The binder covered a surface of helices and strands on a DUF4325 domain-containing protein from Chromatiaceae, where hydrophobic side chains lay among charged ones.

Target sequence: MNPTPERQLVPLQHAAERHFFGMRHAAVPERERIEGFLSEGFEVVIDFAGAAVTQSFVDELVGRLILEQGPGVLQRLVFKNCTDDTRAILRFVAADRLDQYLKNNTH

The starting design was an antibody Fv: VH: QVQLQQSGTELKKPGASVKISCKATGYDFTYDYLEWIKQRPGHGLEWIGEIDPEYSIANYNENFKGKATFTANTSSNTVYMQLSSLTSEDSAVYYCARPMDLSGLDYWGQGTLVTVSA VL: DIVMTQSQKFMSTSVGDRVSVTCKASQNVRRLVAWYQEKPGQSPKTLIYSAIYRYSGVPDRFTGSASGTDFTLTITNVQSEDLAEYFCQQIFYAPTTFGGGTKLEIK

A model of the two together, with the target as the first chain:
């Protein structure tokens, strides 16, 4: 790949601390940051260090990106410092939203 | 330009160990995991495991625990895989590769042939 | 571990033909399947992600499809440079696993 797009880091360690009303709510500001960087042509590194995430948090953070921007967004996201549980959630959410994207965009 | 350059061919005797290097250029490799893949003729590809070079934290396929050990040197942008107690079943080509997580492996090293024979 | 079976170890075809390489998962891996091309003397290269989407720079003649646990890489208008070994990979379950490979020869 020539040239390689620049990457921006989005650390999640403090996003989970804002989950008082629900983990989906805590993900929205971080998704909006990611969307901002993506619109500027960057790739984004999402750093899960220190973050205990739920399926609803990951769905709002990444699942919505897949559904709204299409599966190509997965080639612009790097998921760093994931526990085994977080990786499993990511795979499950991605699989569900890829299936939904296909249903919405049949043909 | 992203490039993964591996060390050269190794010829070893059973019971020895080998250390393979993978040097990354063209990106800040501390942001990415690097993965190791084993390829034996007729056996396809096998995921050995991965390392986060920033923290030297490795995750291993259960089948390779005790066989493979990953380390990193961030000042030289290089990761290493050591294979211990070599047997003929360790004869293979070994690749390092950069994952694009849910999209597979987007960059591969050129491969390192390891041959174990008495 | 999930077994990815490529029952065709060798295939032979001619320039201009249509060929399909198959891969069957031992369990439902959703659509998190990638396809790789390994040309003689070269490193593997990713062709398809998420079962059906092409990586950037991959010609339109490479098409991925999925039905249940059956995955297919179809090459239309085969070119001489398509001489390679082709591998599938499931990414949904840990550890990620690969098919045994299919060597495509061009007459």
């Amino acid at each position: 790949m020539n040239p390689t797009p620049e990457r921006q880091l989005v650390p999640l360690q403090h996003a989970a601390e804002r989950h008082f009303f629900g983990m989906r709510h805590a993900a929205v500001p971080e998704r909006e940051r990611i969307e901002g960087f993506l619109s500027e042509g960057f790739e984004v590194v999402i750093d899960f260090a220190g973050a205990a995430v739920t399926q609803s948090f990951v769905d709002e953070l990444v699942g919505r990106l897949i559904l709204e921007q299409g599966p190509g967004v997965l080639q612009r996201l790097v998921f760093k410092n994931c526990t085994d549980d977080t990786r499993a959630i990511l795979r499950f959410v991605a699989a569900d939203r890829l299936d939904q994207y296909l249903k919405n965009n049949t043909h | 330009q992203v490039q993964l350059q591996q060390s050269g061919t190794e010829l070893k005797k059973p019971g020895a160990s080998v250390k393979i290097s993978c040097k990354a250029t063209g990106y800040d490799f501390t942001y990415d995991y690097l993965e190791w893949i084993k390829q034996r003729p007729g056996h396809g590809l096998e995921w050995i495991g991965e390392i986060d070079p920033e923290y030297s934290i490795a995750n291993y396929n259960e089948n390779f625990k005790g066989k493979a050990t990953f380390t990193a040197n961030t000042s030289s942008n290089t990761v290493y895989m050591q294979l211990s107690s070599l047997t003929s079943e360790d004869s293979a080509v070994y690749y390092c590769a950069r994952p694009m997580d849910l999209s597979g492996l987007d960059y591969w090293g050129q491969g390192t042939l390891v041959t174990v024979s008495a | 571990d999930i077994v990815m079976t490529q029952s065709q170890k060798f295939m032979s075809t001619s320039v201009g033909d249509r060929v399909s390489v198959t891969c069957k998962a031992s369990q439902n891996v959703r659509r998190l399947v990638a396809w790789y091309q390994e040309k003689p003397g070269q490193s593997p290269k990713t062709l398809i992600y998420s079962a059906i989407y092409r990586y950037s720079g991959v010609p339109d003649r490479f098409t991925g499809s999925a039905s249940g646990t059956d995955f297919t890489l179809t090459i239309t208008n085969v070119q001489s440079e398509d001489l390679a070994e082709y591998f599938c990979q499931q990414i949904f379950y840990a550890p990620t696993t690969f098919g045994g490979g299919t060597k495509l020869e061009i007459k």

Binder residues are marked HC (heavy chain) or LC (light chain), and unmarked residues belong to the target. Numbering is sequential along each chain. All structures and outcomes were predicted rather than measured, and real binding may differ.

## Mutant 1

HC D32Y, HC L102Y, HC Y107V and LC Y49G were combined. HC D32 had paired with R7, HC L102 had touched L74, F79 and R91, and LC Y49 had met P71, G72 and Q75. HC Y107 had no steady partner. The changes were predicted to hurt binding severely. No reliable complex emerged, so the cause remained unclear.

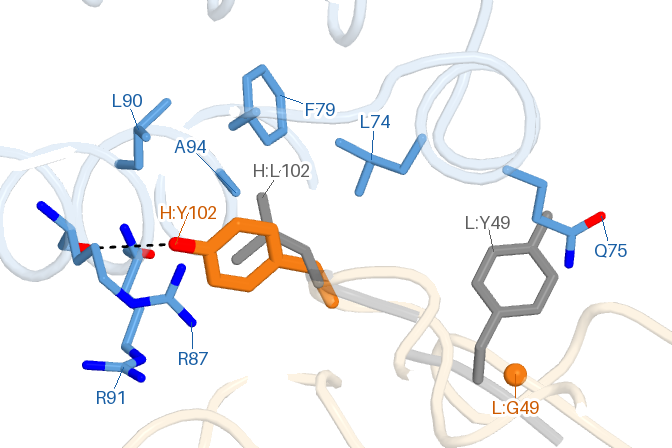
HC L102Y and LC Y49G near L74, Q75 and F79, with old side chains gray, new ones orange and target residues blue. Here and below, any dashes link polar atoms that lie close in one sampled model; the text follows the consensus of the predictions, so the two can differ.

## Mutant 2

HC Y33R, LC Y49P, LC Y55S and LC F92I replaced aromatic rings touching, among others, R87, P71, Q75 and R91, respectively. When they entered the working design, predicted binding was greatly weakened. The binder could not be placed with confidence, perhaps because so much packing surface disappeared together.

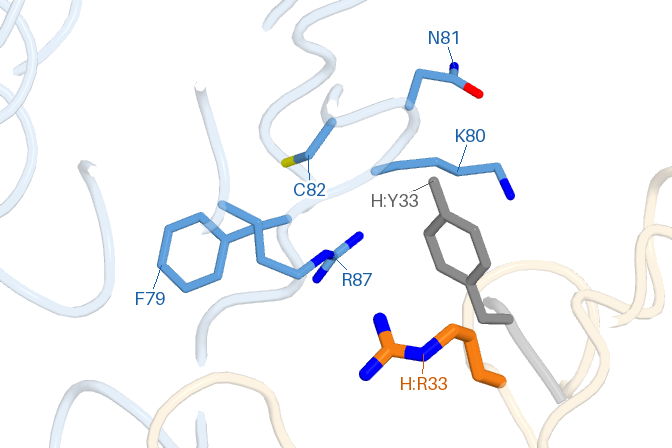
HC Y33R near K80 and R87.

## Mutant 3

HC S103D replaced a serine that grazed L74 and Q75. Once it was introduced, the design became a much weaker binder in the model. Its placement was uncertain, possibly because a carboxylate was costly to bury beside uncharged residues.

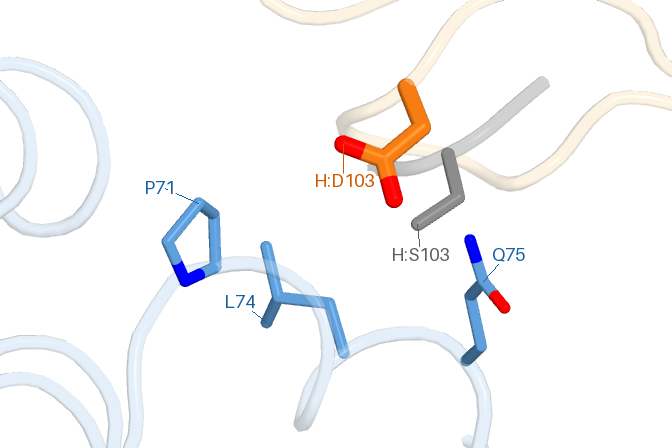
HC S103D near L74 and Q75.

## Mutant 4

HC L102N replaced the leucine resting against L74, F79 and R91. The change was predicted to hurt binding badly. No dependable binding mode remained. Asparagine is similar in size but polar, suggesting that this patch needed a hydrophobic partner.

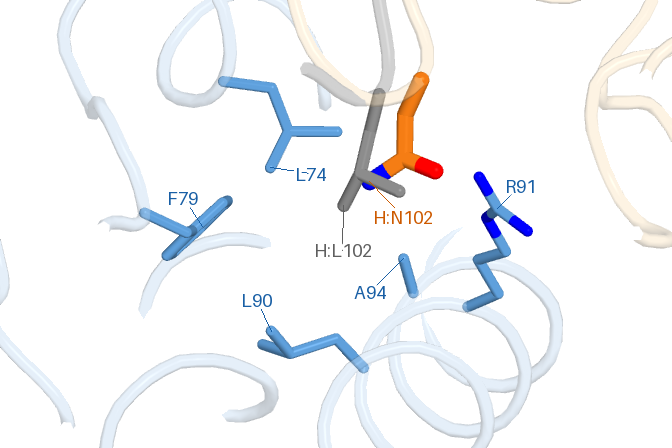
HC L102N near L74, F79 and R91.

## Mutant 5

HC D32T replaced the aspartate salt-bridged to R7. When it was introduced, predicted binding improved greatly, and this mutant became the working design. Threonine only brushed R7 and V78, but HC Y31 now met R7, HC M100 reached V78, and HC S103 hydrogen-bonded to the L74 backbone. Removing a charge near hydrophobic V78 may have let the loops settle closer.

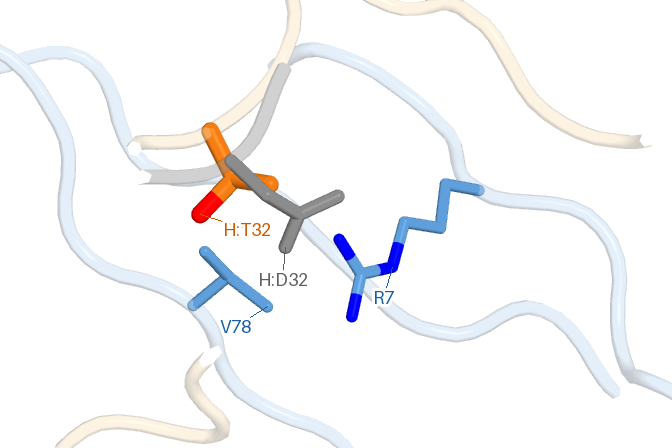
HC D32T near R7 and V78.

## Mutant 6

HC D52K altered a salt-bridge partner of K80, LC S50N a contact with L98, and LC R54K and LC Y55S two neighbors of Q75. With these changes, the design became a far weaker predicted binder. HC K52 hydrogen-bonded to N81 and LC N50 still met L98, but both Q75 contacts vanished, as did the bond from the HC T30 backbone to K80. Reversing a charge beside K80 plausibly contributed.

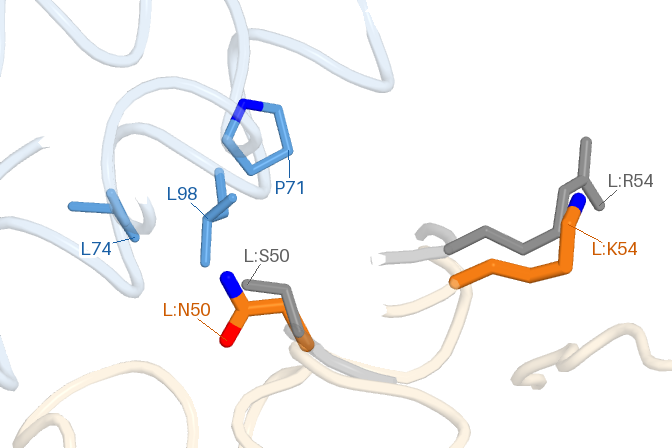
LC S50N and LC R54K, shown with P71, L74 and L98.

## Mutant 7

HC D101Y and HC L102F replaced residues lying against F79, LC R31N a salt-bridge partner of D99, and LC I91E a residue whose backbone bonded to R91. The changes were expected to hurt binding greatly. HC Y101 touched F79 without the aspartate's hydrogen bond, both LC interactions were lost, and HC F102 left L74 and F79 for L90 and A94. The two rings may have been too bulky together.

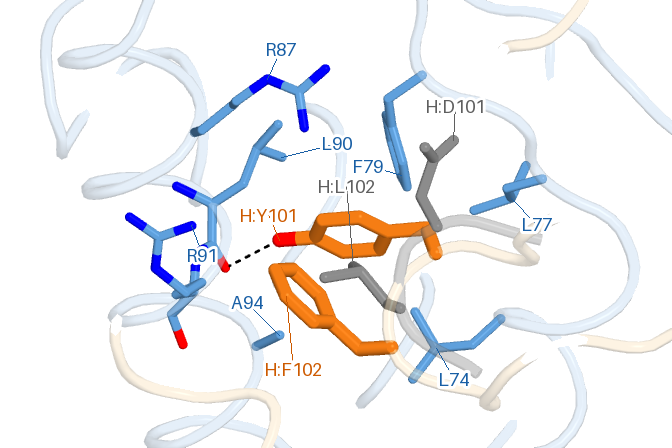
HC L102F and HC D101Y near F79, L90 and R91.

## Mutant 8

HC M100N, HC D101L, LC R31L and LC F92L came next. The old residues had touched, in order, Q75 and V78; F79; D99 and L102; and R91, F92 and A95. When the changes were introduced, predicted binding improved, and all were carried forward.

HC N100 hydrogen-bonded to the backbones of L74 and L77, while HC L101 lay against F79, R87, L90 and R91. LC L31 met L98, and LC L92 retained R91 and F92. Satisfying backbone groups while covering more hydrophobic surface probably helped, although no change was tested alone.

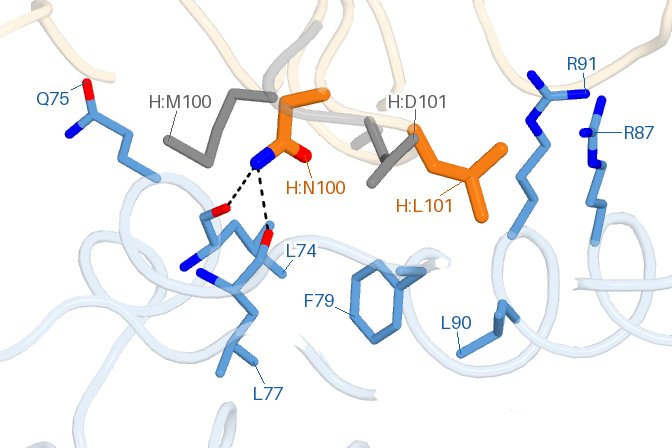
HC M100N and HC D101L near L74, L77, F79 and L90.

## Mutant 9

HC Y33R replaced a tyrosine that touched K80 and hydrogen-bonded to R87 and the N81 backbone. Once it was introduced, the design was predicted to bind neither more tightly nor more weakly, and the change was set aside. Arginine bonded to the C82 backbone, perhaps offsetting its closeness to positive R87 and the loss of the salt bridge from HC D52 to K80.

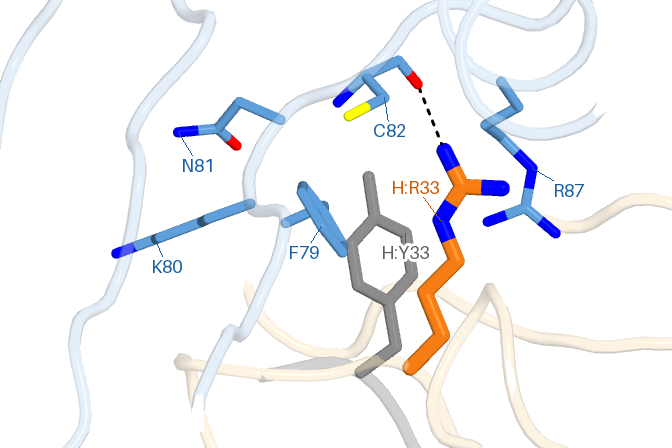
HC Y33R near C82 and R87.

## Mutant 10

HC Y33D and HC N59Q altered neighbors of R87, LC R30G removed an arginine paired with D96 and D99, and LC Y53I replaced a ring on P71. The changes were predicted to hurt binding sharply. Both new HC residues bonded to R87 and LC I53 kept P71, but LC G30 had no steady partner. Losing the arginine's salt bridges probably outweighed the gains.

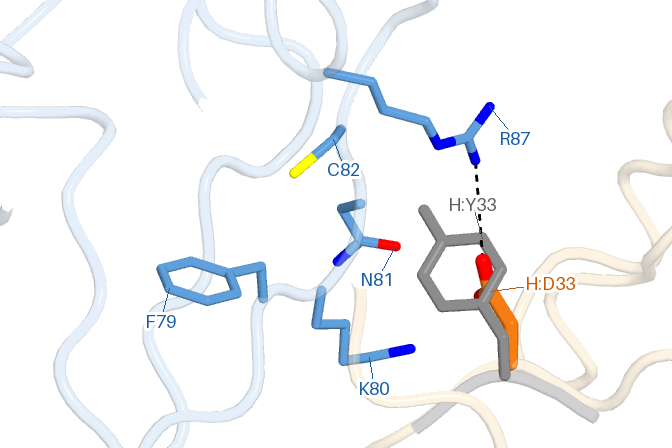
HC Y33D near K80 and R87.

## Mutant 11

HC Y33R was combined with LC Y53T, LC Y55A and LC A94S, at positions bordering R87, P71, Q75 and R91, respectively. When they were introduced, modelled binding was essentially unchanged, and the working design stood. LC T53 kept P71, LC A55 only skimmed Q75, and LC S94 hydrogen-bonded to R91. Neither LC ring appeared essential here.

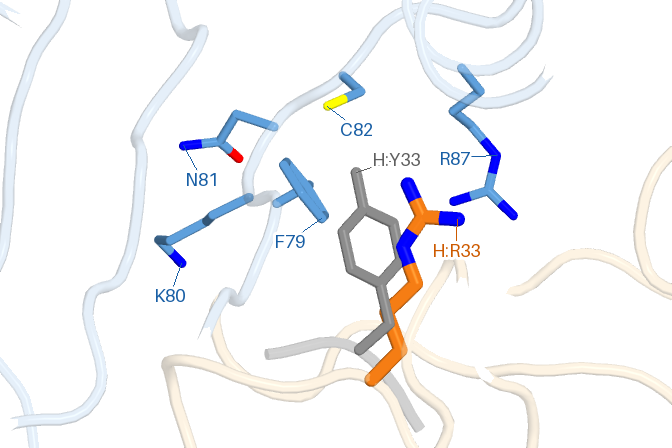
HC Y33R near N81 and R87.

## Mutant 12

HC R98Q removed a positive charge near R7, alongside LC Y49K, LC S50I and LC Y53S. LC Y49 had held P71, G72 and Q75, LC S50 had touched L98, and LC Y53 had touched P71. With these in place, the design became a weaker predicted binder. LC I50 added P71 and L74, but LC K49 and LC S53 merely grazed Q75. Losing the packing and hydrogen bonds of LC Y49 was a likely cost.

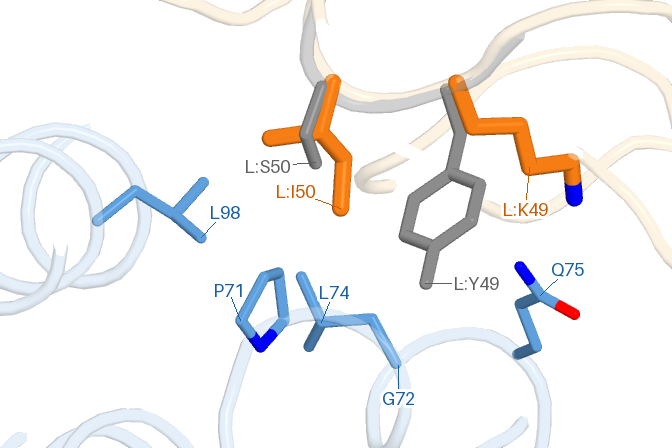
LC Y49K and LC S50I near P71, Q75 and L98.

## Mutant 13

HC Y33N shortened the side chain touching K80, N81 and R87. The change was predicted to be about neutral for binding and was not kept. Asparagine scarcely reached R87, suggesting that the tyrosine's contacts had added little net benefit.

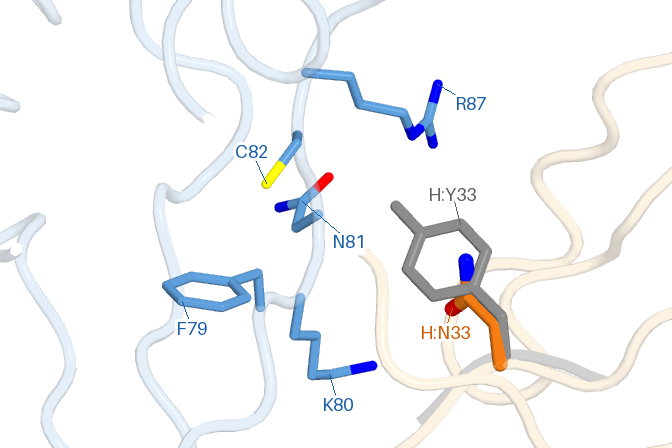
HC Y33N near K80, N81 and R87.

## Mutant 14

HC T32Q and HC S103T were joined with HC Y33R and LC Y55A. HC T32 had brushed R7 and V78, HC S103 had brushed L74 and Q75, and the tyrosines had touched R87 and Q75, respectively. When these entered the working design, predicted binding improved, and all were kept.

HC Q32 hydrogen-bonded to R7 and rested on V78, HC T103 pressed against L74, and HC R33 bonded to the C82 backbone. Both tyrosine replacements had appeared in neutral mutants, so glutamine's reach and threonine's extra methyl group were the likelier contributors.

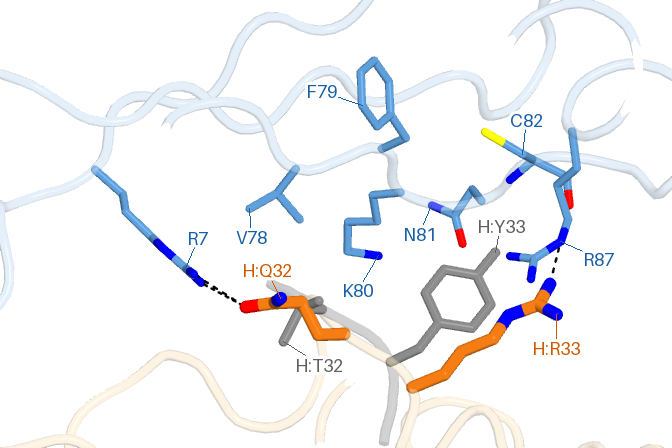
HC Y33R and HC T32Q near R7, V78, C82 and R87.

## Mutant 15

HC Q32I replaced a hydrogen-bond partner of R7, HC E50W a salt-bridge partner of R87, and LC Y49H and LC S56Q two neighbors of Q75. Once they were introduced, the design became neither a tighter nor a weaker predicted binder, and none was kept. HC I32 retained V78 and LC H49 retained P71 and Q75. HC W50 lost R87, but a new salt bridge from HC R98 to E43 may have compensated.

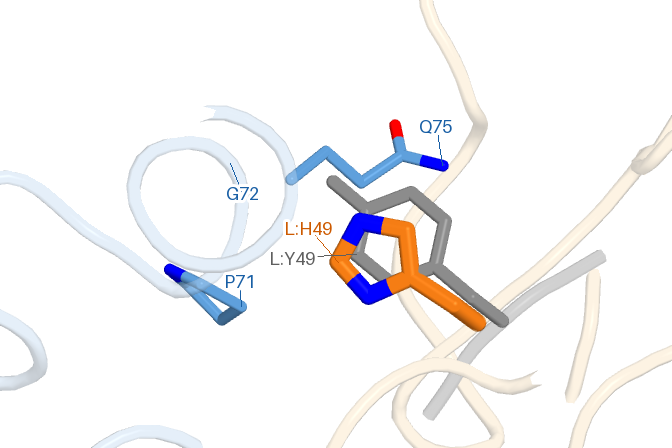
LC Y49H near P71, G72 and Q75.

## Mutant 16

HC D28K and HC Q32N altered residues that grazed and bonded to R7, respectively, while HC Y55H and LC Y53T replaced rings beside N81 and P71. The changes were computed to be roughly neutral for binding and were dropped. HC K28 made no steady contact, while HC N32 still bonded to R7 and LC T53 still met P71, which perhaps explained the tolerance.

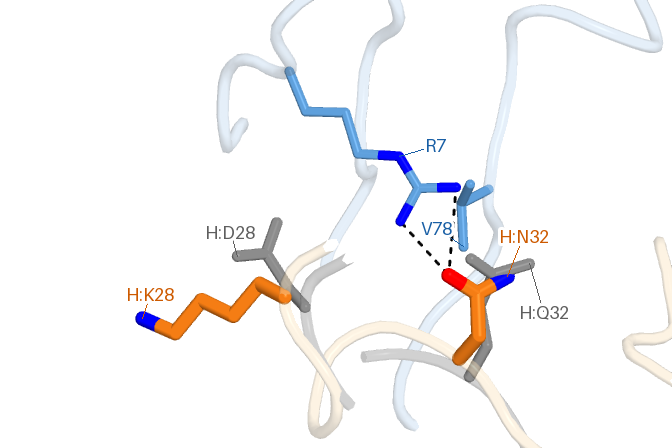
HC Q32N and HC D28K, shown with R7 and V78.

## Mutant 17

HC Y31D replaced a ring on V45 and K80, together with HC Q32N, HC Y55H and LC Y53T beside R7, N81 and P71. When they were introduced, predicted binding was essentially unchanged, and the working design stood. HC D31 formed salt bridges with R7 and K80, but LC Y49 lost its hold on P71 and G72. Those losses, or the cost of stripping water from the charges, may have cancelled the gain.

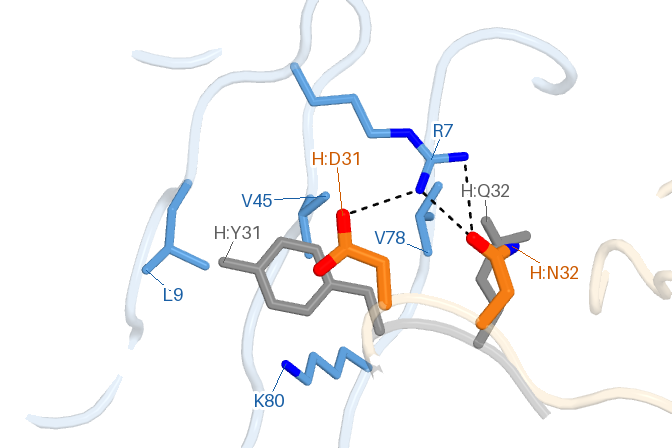
HC Y31D and HC Q32N near R7, V45 and K80.

## The resulting design

Mutant 14 was the best overall and was predicted to bind far better than the start. It carried HC D32Q, HC Y33R, HC M100N, HC D101L, HC S103T, LC R31L, LC Y55A and LC F92L.

Final sequence: VH: QVQLQQSGTELKKPGASVKISCKATGYDFTYQRLEWIKQRPGHGLEWIGEIDPEYSIANYNENFKGKATFTANTSSNTVYMQLSSLTSEDSAVYYCARPNLLTGLDYWGQGTLVTVSA VL: DIVMTQSQKFMSTSVGDRVSVTCKASQNVRLLVAWYQEKPGQSPKTLIYSAIYRASGVPDRFTGSASGTDFTLTITNVQSEDLAEYFCQQILYAPTTFGGGTKLEIK

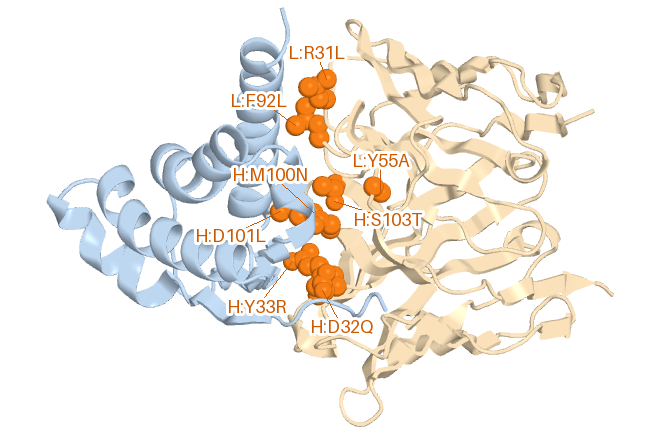
The final complex, with the target pale blue, the binder pale orange and side chains differing from the start as orange spheres.

The predictions favored a hydrophobic center, with HC L101 and HC L102 covering the patch around F79, L90 and R91. Beside them, HC N100 bonded to the target backbone and HC T103 met L74. Near R7 and V78, HC position 32 did better uncharged, even at the price of a salt bridge. Evidence from combined changes also supported a ring at LC 49, arginine at LC 30 facing D96 and D99, and an acid at HC 52 near K80. HC 33 and LC 53 tolerated varied side chains.

The clearest things to avoid were polar asparagine at HC 102 and aspartate at HC 32 or HC 103. Paired aromatic rings at HC 101 and HC 102 were also suspect. Overall, the predictions favored snug aliphatic packing bordered by neutral hydrogen-bonding groups, while extra salt bridges brought no dependable gain.